Target, a stress-response A/B barrel domain-containing protein from Gammaproteobacteria: MFHMLSCFNLKSGVTINDFQKALAILDAHLKDINMLYSTGNIGRRKRYRIMDTDDERSHEYFFVMTFSDLSQCDRSIEYVYSEEEPGYSIHRAVWTKVDNPIFICWEDI

Starting antibody Fv: VH: EVQLVESGGGLVQPGGSLRLSCAASGFKIIHFELHWVRQAPGKGLEWVASIDDLINSKSYADSVKGRFTISADTSKNTAYLQMNSLRAEDTAVYYCARARFVFSRGRSGSFEEVLDYWGQGTLVTVSS VL: DIQMTQSPSSLSASVGDRVTITCRASQSISNSLAWYQQKPGKAPKLLIYSASSLQSGVPSRFSGSRSGTDFTLTISSLQPEDFATYYCQQSYSSRYTFGQGTKVEIK

Predicted starting complex, target first:
């Protein structure tokens, strides 16, 4: 499987509940058209003892999207940036809510 | 095909009001940011205002804040710029533009809106 | 607001010349910079977005680059139809700002 971690903060005045609602719509749509395998739960960063060792990043929220393979991820990315509706607007509604996102991808061994 | 057609420009006295329209075709305005950008005679481009009706967001340049109001009627696929308390320095060609949502890659990524389609413009002249 | 300082204000060049226009941001804007071309009596046209991405339908002789807060538009081989004024614009802030413009005159 192929995975994409999203690390982000919310824009001023945006609640995590607002983000979750927008993300749920994106998740449901992409799964319906076979362009996403799953979306994990949103996590809030916890400074867990000495194990949270990253002093450089200030991202408060994290989640993972999982794709069946790299090909599914490629089709999904092409679709959401293609201006084709409803994917364009649904994707834009999620990412206009965040500041300074970082995306980290990996595939299962 | 994507088109934007501005209308409602003309001659107006200082302190007067005018409403500009931007009729869109080839796309639905609810899905895109719409922007007003103006250009005074012989001068450069100045961003004026934007609206994102999908998320109920509006932004204004300091030079027009409190005097201008951007709005949209999605049933008519048309955006508007209500201009009140007009001044001589508001004299310009007013362009309507559509923004496209993109991700800007780099050391610190960002989402941004880029003005990919523009109308022909409408002239507003503020003169005694 | 983020100030965009563009140079030169004008230039004159021959067909086939390499032309370079620069734009400096008053703060870091990452890659959130666009370049526009405006011909006399016409609306601006998007050339480059995200500092270096070529807009669809724009000739490959146009390119953009970034070094820190300095951005460059390059025309590798100037053509007669490239007579225009060029503007940079930052989209890092929701309050967009443009450079002052660079007028390119063809000999």
């Amino acid at each position: 499987m192929f995975h994409m971690l999203s690390c982000f903060n919310l824009k001023s005045g945006v609640t995590i509940n607002d983000f979750q609602k927008a993300l749920a719509i994106l998740d449901a749509h992409l799964k319906d058209i076979n362009m996403l395998y799953s979306t994990g739960n949103i996590g809030r960063r916890k400074r867990y003892r000495i194990m949270d060792t990253d002093d450089e990043r200030s991202h408060e929220y994290f989640f993972v999207m999982t794709f069946s393979d790299l090909s599914q991820c490629d089709r999904s990315i092409e679709y959401v940036y293609s201006e084709e509706e409803p994917g364009y607007s649904i994707h834009r509604a999620v990412w206009t809510k965040v500041d300074n996102p970082i995306f980290i991808c990996w595939e299962d061994i | 095909e994507v088109q934007l057609v501005e209308s409602g420009g003309g001659l107006v006295q200082p302190g007067g009001s005018l409403r500009l329209s931007c009729a869109a075709s080839g796309f639905k305005i609810i899905h895109f940011e719409l922007h007003w950008v103006r250009q005074a005679p012989g001068k450069g481009l100045e961003w004026v205002a934007s609206i994102d009706d999908l998320i109920n967001s509006k932004s204004y340049a300091d030079s027009v804040k409190g005097r201008f109001t951007i709005s949209a009627d999605t049933s008519k696929n048309t955006a508007y710029l209500q201009m009140n308390s007009l001044r001589a320095e508001d004299t310009a060609v007013y362009y309507c533009a559509r923004a496209r949502f993109v991700f800007s890659r780099g050391r610190s990524g960002s989402f941004e809106e880029v003005l990919d389609y523009w109308g022909q413009g409408t002239l507003v002249t503020v003169s005694s | 607001d983020i100030q965009m300082t563009q140079s030169p204000s004008s230039l004159s060049a021959s067909v086939g010349d390499r032309v370079t226009i620069t734009c400096r941001a008053s703060q870091s804007i990452s890659n959130s910079l666009a370049w526009y071309q405006q011909k006399p009596g016409k609306a601006p046209k998007l050339l480059i977005y995200s500092a270096s991405s070529l807009q669809s339908g724009v000739p490959s002789r146009f390119s953009g680059s970034r070094s820190g807060t300095d951005f460059t538009l390059t025309i590798s081989s100037l053509q007669p139809e490239d007579f225009a004024t060029y503007y940079c614009q930052q989209s890092y802030s929701s309050r967009y700002t443009f450079g002052q413009g660079t007028k390119v005159e063809i000999k």

The site spans helical target residues from Tyr81 to Thr96, nearby loops, and a strand carrying Ile102 and Phe103. Antibody residues are marked VH or VL and numbered sequentially along each chain. All structures and outcomes here are computed, not measured.

Trial 1 puts tyrosine in place of VH His31 and tryptophan in place of VH Leu54. The histidine contacts target Glu85, Ser89 and Arg92; the leucine rests on Ser89 and Ala93. Is binding stronger or weaker?

Prediction: Much weaker. No reliable bound structure emerges. Both replacements are larger and may crowd the helix around target Ser89.

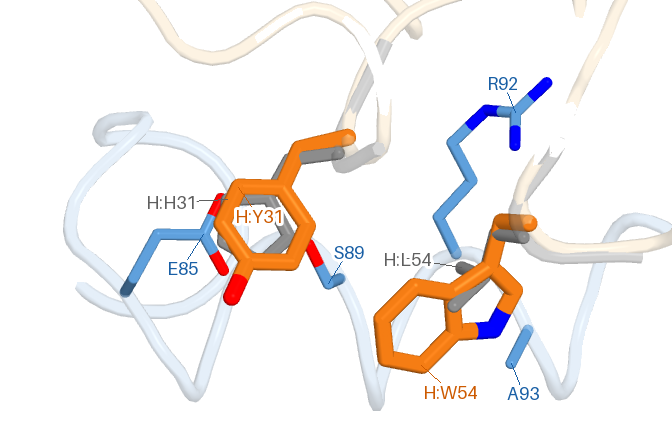
VH His31 to tyrosine and Leu54 to tryptophan near target Ser89 and Arg92, with old side chains gray, new ones orange and target residues blue. These views use one predicted model apiece and draw its polar contacts as dashes; the text counts only contacts that most of the models share.

Trial 2 puts valine, glycine and aspartate in place of VH Arg100, Ser108 and Phe111. These respectively salt-bridge target Glu83, graze Asn100, and lie against Trp95, Pro101 and Phe103. For binding, keep or toss?

Prediction: Toss; binding worsens greatly, and the pose is uncertain. Losing a salt bridge and pushing a charge into a hydrophobic patch are both plausible causes.

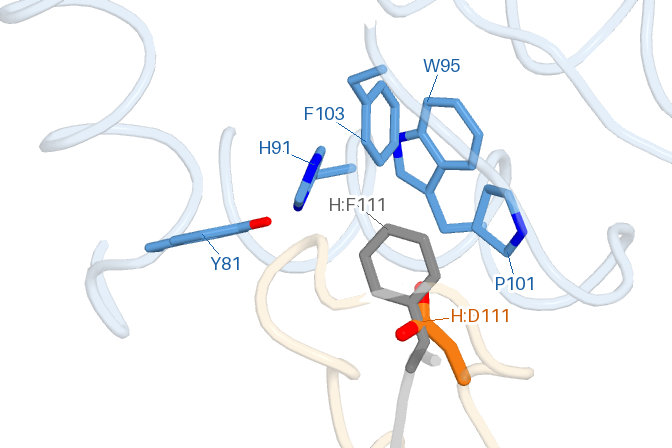
VH Phe111 to aspartate, near target Trp95, Pro101 and Phe103.

Trial 3 puts tyrosine in place of VH Glu33, which skims target Arg92, and proline in place of VH Phe101, which has a backbone hydrogen bond with target Tyr88 and touches Tyr88, Arg92, Trp95 and Thr96. Does this weaken binding?

Prediction: Yes, severely, leaving no dependable pose. Proline could disrupt the backbone bond, though losing an acid near target Arg92 may also matter.

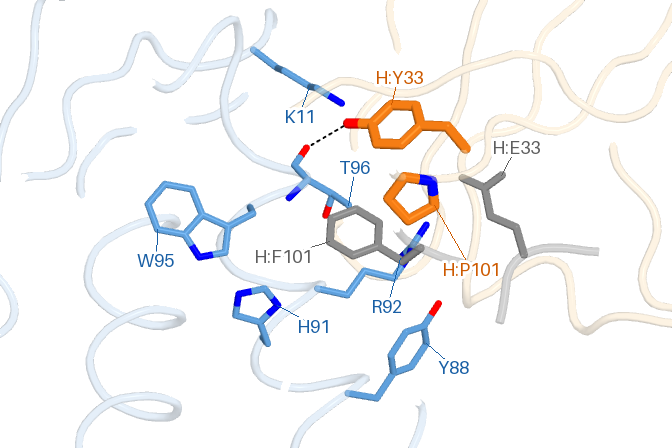
VH Phe101 to proline and Glu33 to tyrosine, near target Tyr88, Arg92 and Trp95.

Trial 4 puts proline in place of VH Gly109, which brushes target Asn100 and Pro101. Which word fits the variant's binding, stronger or weaker?

Prediction: Stronger, and the change stays. The proline only grazes target Pro101, so contacts explain little. It may stiffen CDR-H3 in a shape that suits the site.

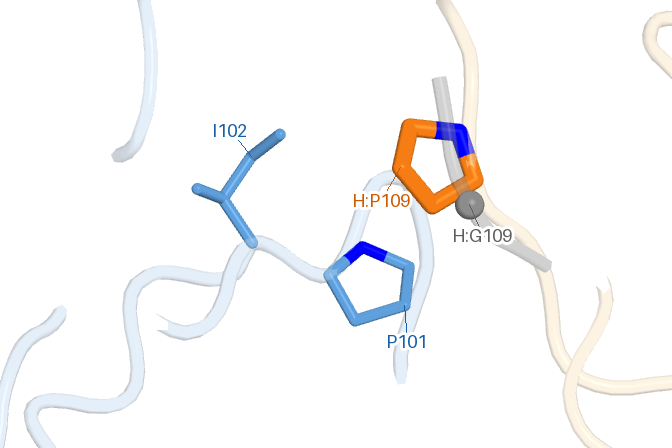
VH Gly109 to proline, beside target Pro101 and Ile102.

Trial 5 puts glutamate, tyrosine and proline in place of VH Ile30, Phe32 and Asp116. These respectively skim target Arg92, rest on Tyr88, and sit near the similarly charged Glu83. Keep or toss?

Prediction: Keep all three; binding improves. VH Tyr32 still meets target Tyr88 and adds hydrogen bonds to Glu85 and the Glu83 backbone. The other two make no lasting contact. The added hydroxyl and relief of charge repulsion could both contribute.

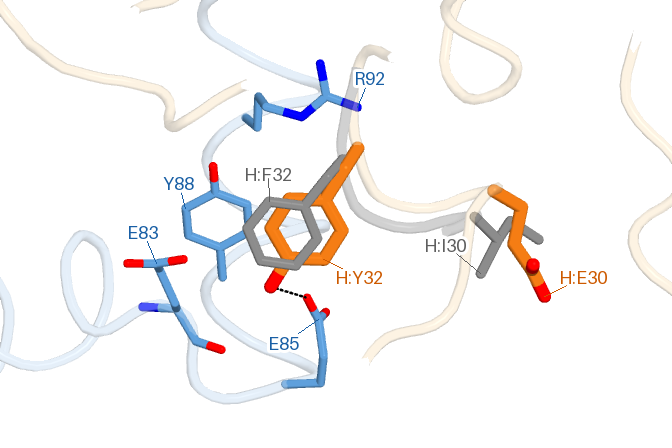
VH Phe32 to tyrosine and Ile30 to glutamate, near target Glu83, Glu85, Tyr88 and Arg92.

Trial 6 puts serine, asparagine and tyrosine in place of VH Asp52, Arg98 and Phe101. The first two salt-bridge target Arg92 and Glu83 respectively, and the ring lies among Tyr88, Arg92, Trp95 and Thr96. Does binding suffer?

Prediction: Yes, badly, and the complex cannot be modelled with confidence. Removing two charge pairs is a likely reason, although the tyrosine's effect cannot be separated.

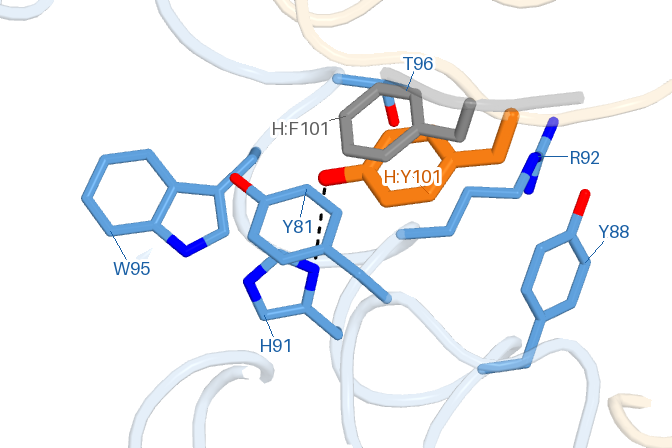
VH Phe101 to tyrosine, near target Tyr88, Arg92, Trp95 and Thr96.

Trial 7 puts histidine in place of VH Ser108, which has no stable target contact in the best design so far. Stronger binding or weaker?

Prediction: Neither; about equal, so serine stays. Histidine finds no partner either, suggesting that this side chain lies outside the interface.

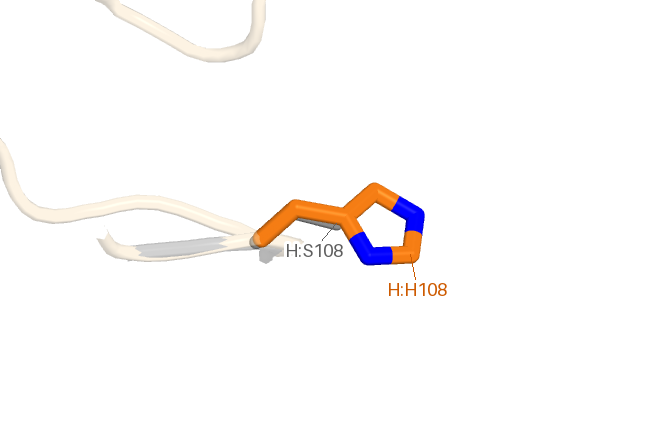
VH Ser108 to histidine, with no target residue close enough to draw.

Trial 8 puts aspartate in place of VH Arg100, which leans on target Glu83, and valine in place of VH Phe111, which covers target Trp95, Val98, Pro101 and Phe103. Are these worth keeping for binding?

Prediction: No; binding falls sharply, with no trustworthy pose. Aspartate may repel target Glu83, and valine is probably too small to cover the hydrophobic patch.

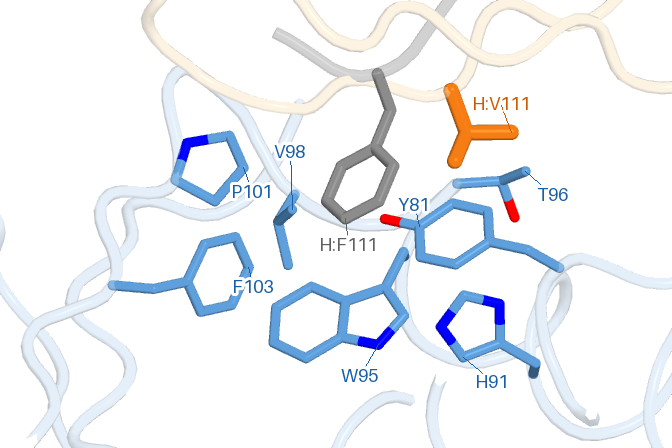
VH Phe111 to valine, near target Trp95, Val98, Pro101 and Phe103.

Trial 9 puts leucine in place of VH Asp52 and serine in place of VH Glu113. Both acids form salt bridges with target Arg92. Is binding weakened?

Prediction: Yes, greatly, and no convincing pose is found. Neither replacement can balance the arginine's charge, which suggests it needs at least one of these acidic partners.

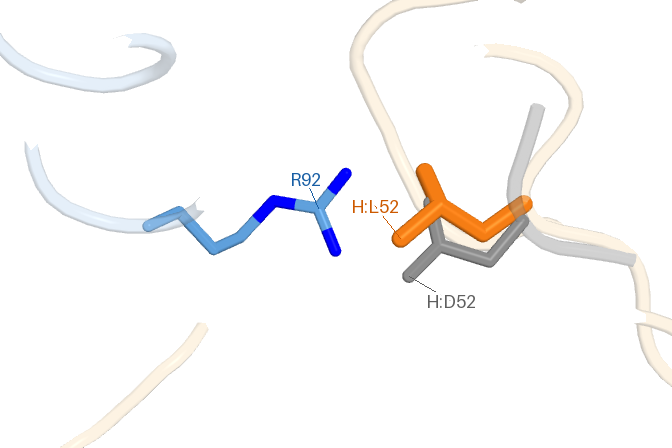
VH Asp52 to leucine beside target Arg92, with the variant laid onto the earlier design's pose.

Trial 10 puts glutamine in place of VH Phe101, which contacts target Tyr88, Arg92, Trp95 and Thr96. Does binding come out stronger or weaker?

Prediction: About the same, so phenylalanine remains. Glutamine keeps the backbone hydrogen bond with target Tyr88 but packs only against Arg92. Elsewhere, VH Asp52 and Leu54 pick up target Thr96 and VH Ile55 reaches Val14, while some contacts with Glu83, Glu85 and Arg92 disappear. These shifts may offset the missing ring.

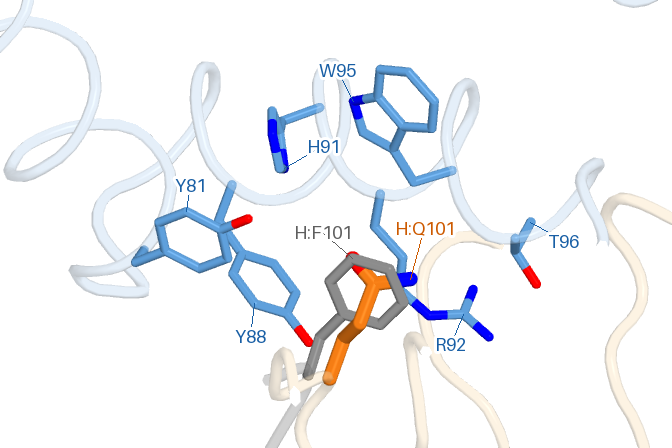
VH Phe101 to glutamine, near target Tyr88, Arg92, Trp95 and Thr96.

Trial 11 puts tyrosine, serine and phenylalanine in place of VH His31, Arg98 and Ser110. These respectively contact target Glu85, Ser89 and Arg92, salt-bridge Glu83, and graze Pro101. Keep or toss?

Prediction: Toss; binding is far worse and the pose unresolved. Tyrosine at VH 31 and loss of VH Arg98 each appeared in an earlier setback, but neither is tested alone. Crowding or the lost salt bridge could be responsible.

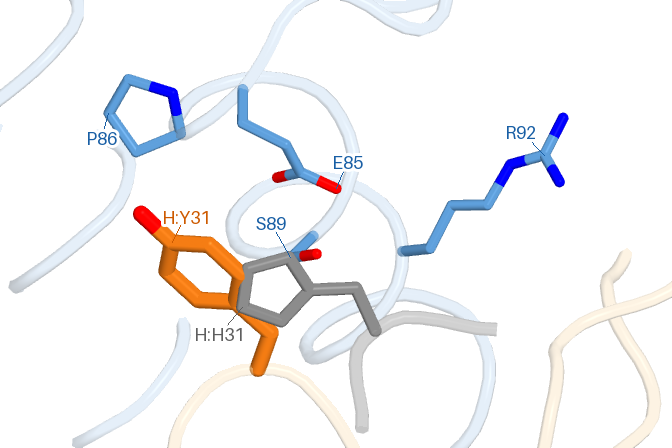
VH His31 to tyrosine, near target Glu85, Ser89 and Arg92.

Trial 12 puts tyrosine, isoleucine and phenylalanine in place of VH Phe103, Phe111 and Tyr117. The first touches target Tyr81 and Phe103, the second covers the patch around Trp95, and the third hydrogen-bonds to Glu83. Does this weaken binding?

Prediction: Yes, by a lot. VH Tyr103 keeps only target Tyr81, VH Ile111 loses Val98 and Pro101, and VH Phe117 cannot make the hydrogen bond. Gains elsewhere, including a bond from VL Tyr92 to target Asn100, apparently fail to compensate.

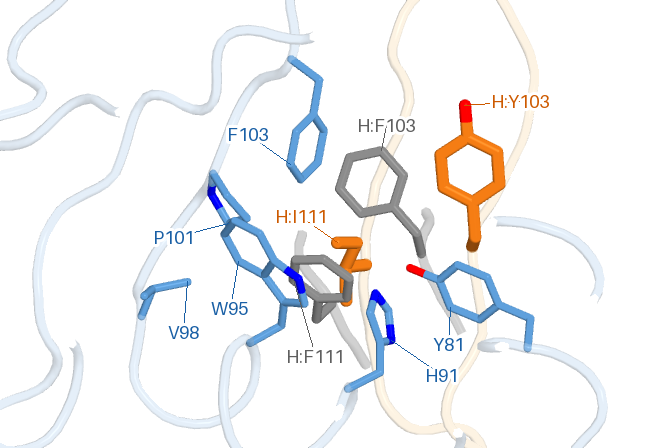
VH Phe111 to isoleucine and Phe103 to tyrosine, near target Tyr81, Trp95, Pro101 and Phe103.

Trial 13 puts leucine in place of VH Phe103, which touches target Tyr81 and Phe103, and isoleucine in place of VL Ser91, which has no lasting target contact. Stronger or weaker?

Prediction: Stronger, and both changes carry forward. The leucine keeps target Phe103 but gives up Tyr81, while the isoleucine stays off the target. Contacts do not explain the gain; a better fit or firmer loop support might.

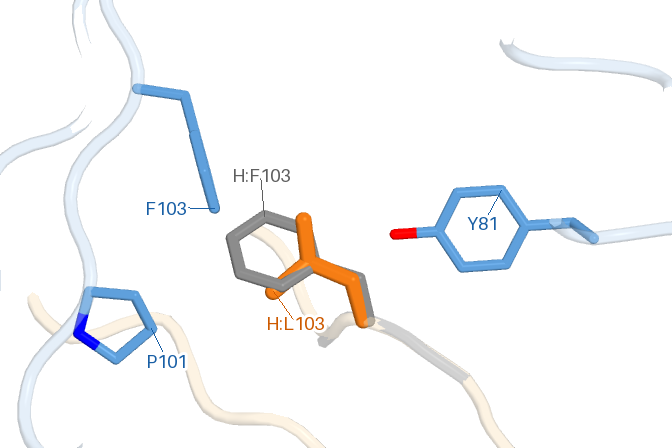
VH Phe103 to leucine, near target Tyr81, Pro101 and Phe103.

Trial 14 puts tyrosine in place of VL Ser30, a CDR-L1 residue without a steady target partner. For binding, keep or toss?

Prediction: Either; binding is essentially unaffected, and serine is retained. Even the larger ring makes no stable contact, probably because the target is too distant.

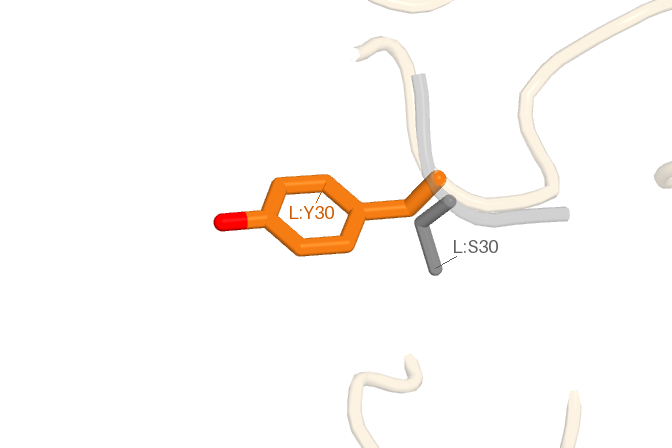
VL Ser30 to tyrosine, with no target residue within drawing range.

Trial 15 puts valine in place of VH Ile29, methionine in place of VH Leu34 and glutamate in place of VL Gln55. None of the originals consistently touches the target. Does binding weaken?

Prediction: No, it looks unchanged, and the changes are not adopted. The replacements also stay off the target and presumably disturb the loops little.

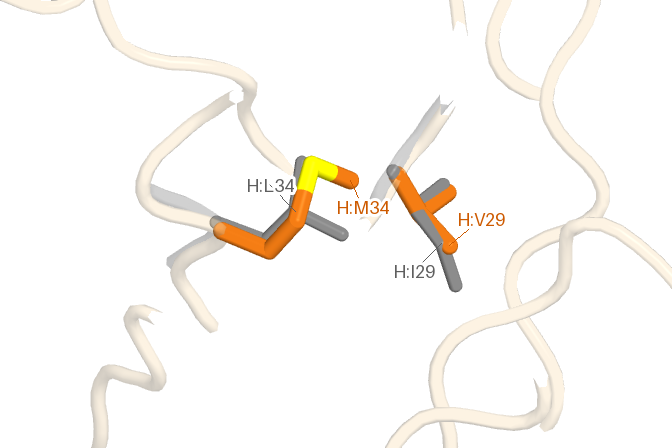
VH Ile29 to valine and Leu34 to methionine, with no target residue near enough to show.

Trial 16 puts threonine, isoleucine and proline in place of VH Ile55, VH Val102 and VL Arg95. The first rests on target Thr96, the second skims Tyr81, and the third has no steady contact. Is binding stronger or weaker?

Prediction: Neither; it is about equal, and the best design so far stands. The replacements reproduce the same contacts, which probably explains the tie.

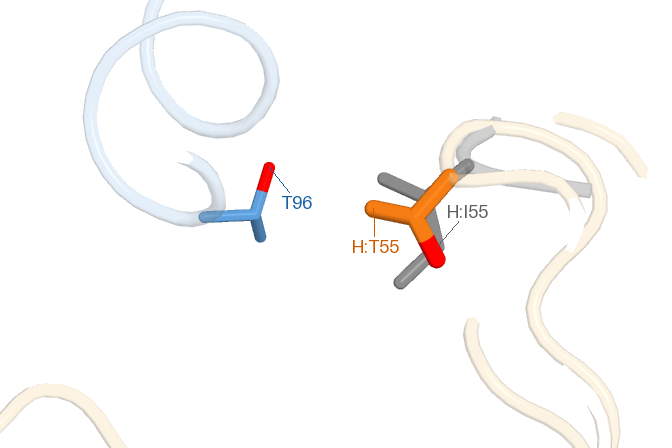
VH Ile55 to threonine, beside target Thr96.

The best design overall comes from trial 13 and carries VH Glu30, Tyr32, Leu103, Pro109 and Pro116, plus VL Ile91. It is predicted to bind far better than the start, through a confidently modelled interface in which VH Pro109 now lies against target Ile102.

Final design: VH: EVQLVESGGGLVQPGGSLRLSCAASGFKIEHYELHWVRQAPGKGLEWVASIDDLINSKSYADSVKGRFTISADTSKNTAYLQMNSLRAEDTAVYYCARARFVLSRGRSPSFEEVLPYWGQGTLVTVSS VL: DIQMTQSPSSLSASVGDRVTITCRASQSISNSLAWYQQKPGKAPKLLIYSASSLQSGVPSRFSGSRSGTDFTLTISSLQPEDFATYYCQQIYSSRYTFGQGTKVEIK

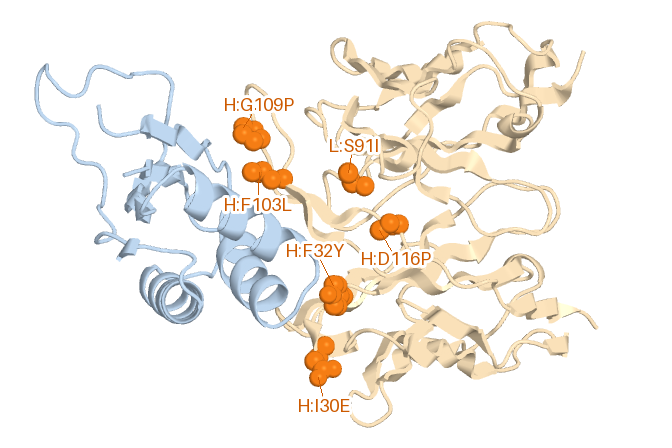
The whole final complex, with the target pale blue, the binder pale orange and side chains that differ from the start as orange spheres.

The predictions favor a VH-led interface that matches two target charges. Target Arg92 pairs with the acids VH Asp52 and Glu113. Target Glu83 suits a basic VH Arg98, with Arg100 alongside, and hydroxyl donors at VH 32 and 117.

They also favor a large hydrophobic ring at VH 111 over target Trp95, Val98, Pro101 and Phe103, with leucine at VH 103 and proline at VH 109. VH 101 holds target Tyr88 through its backbone and accepts phenylalanine or glutamine.

They argue against acids near target Glu83, stripping the salt bridges, shrinking VH Phe111, proline at VH 101, and bulkier residues at VH 31 and 54. These cautions all come from combined changes, so each position's share remains uncertain.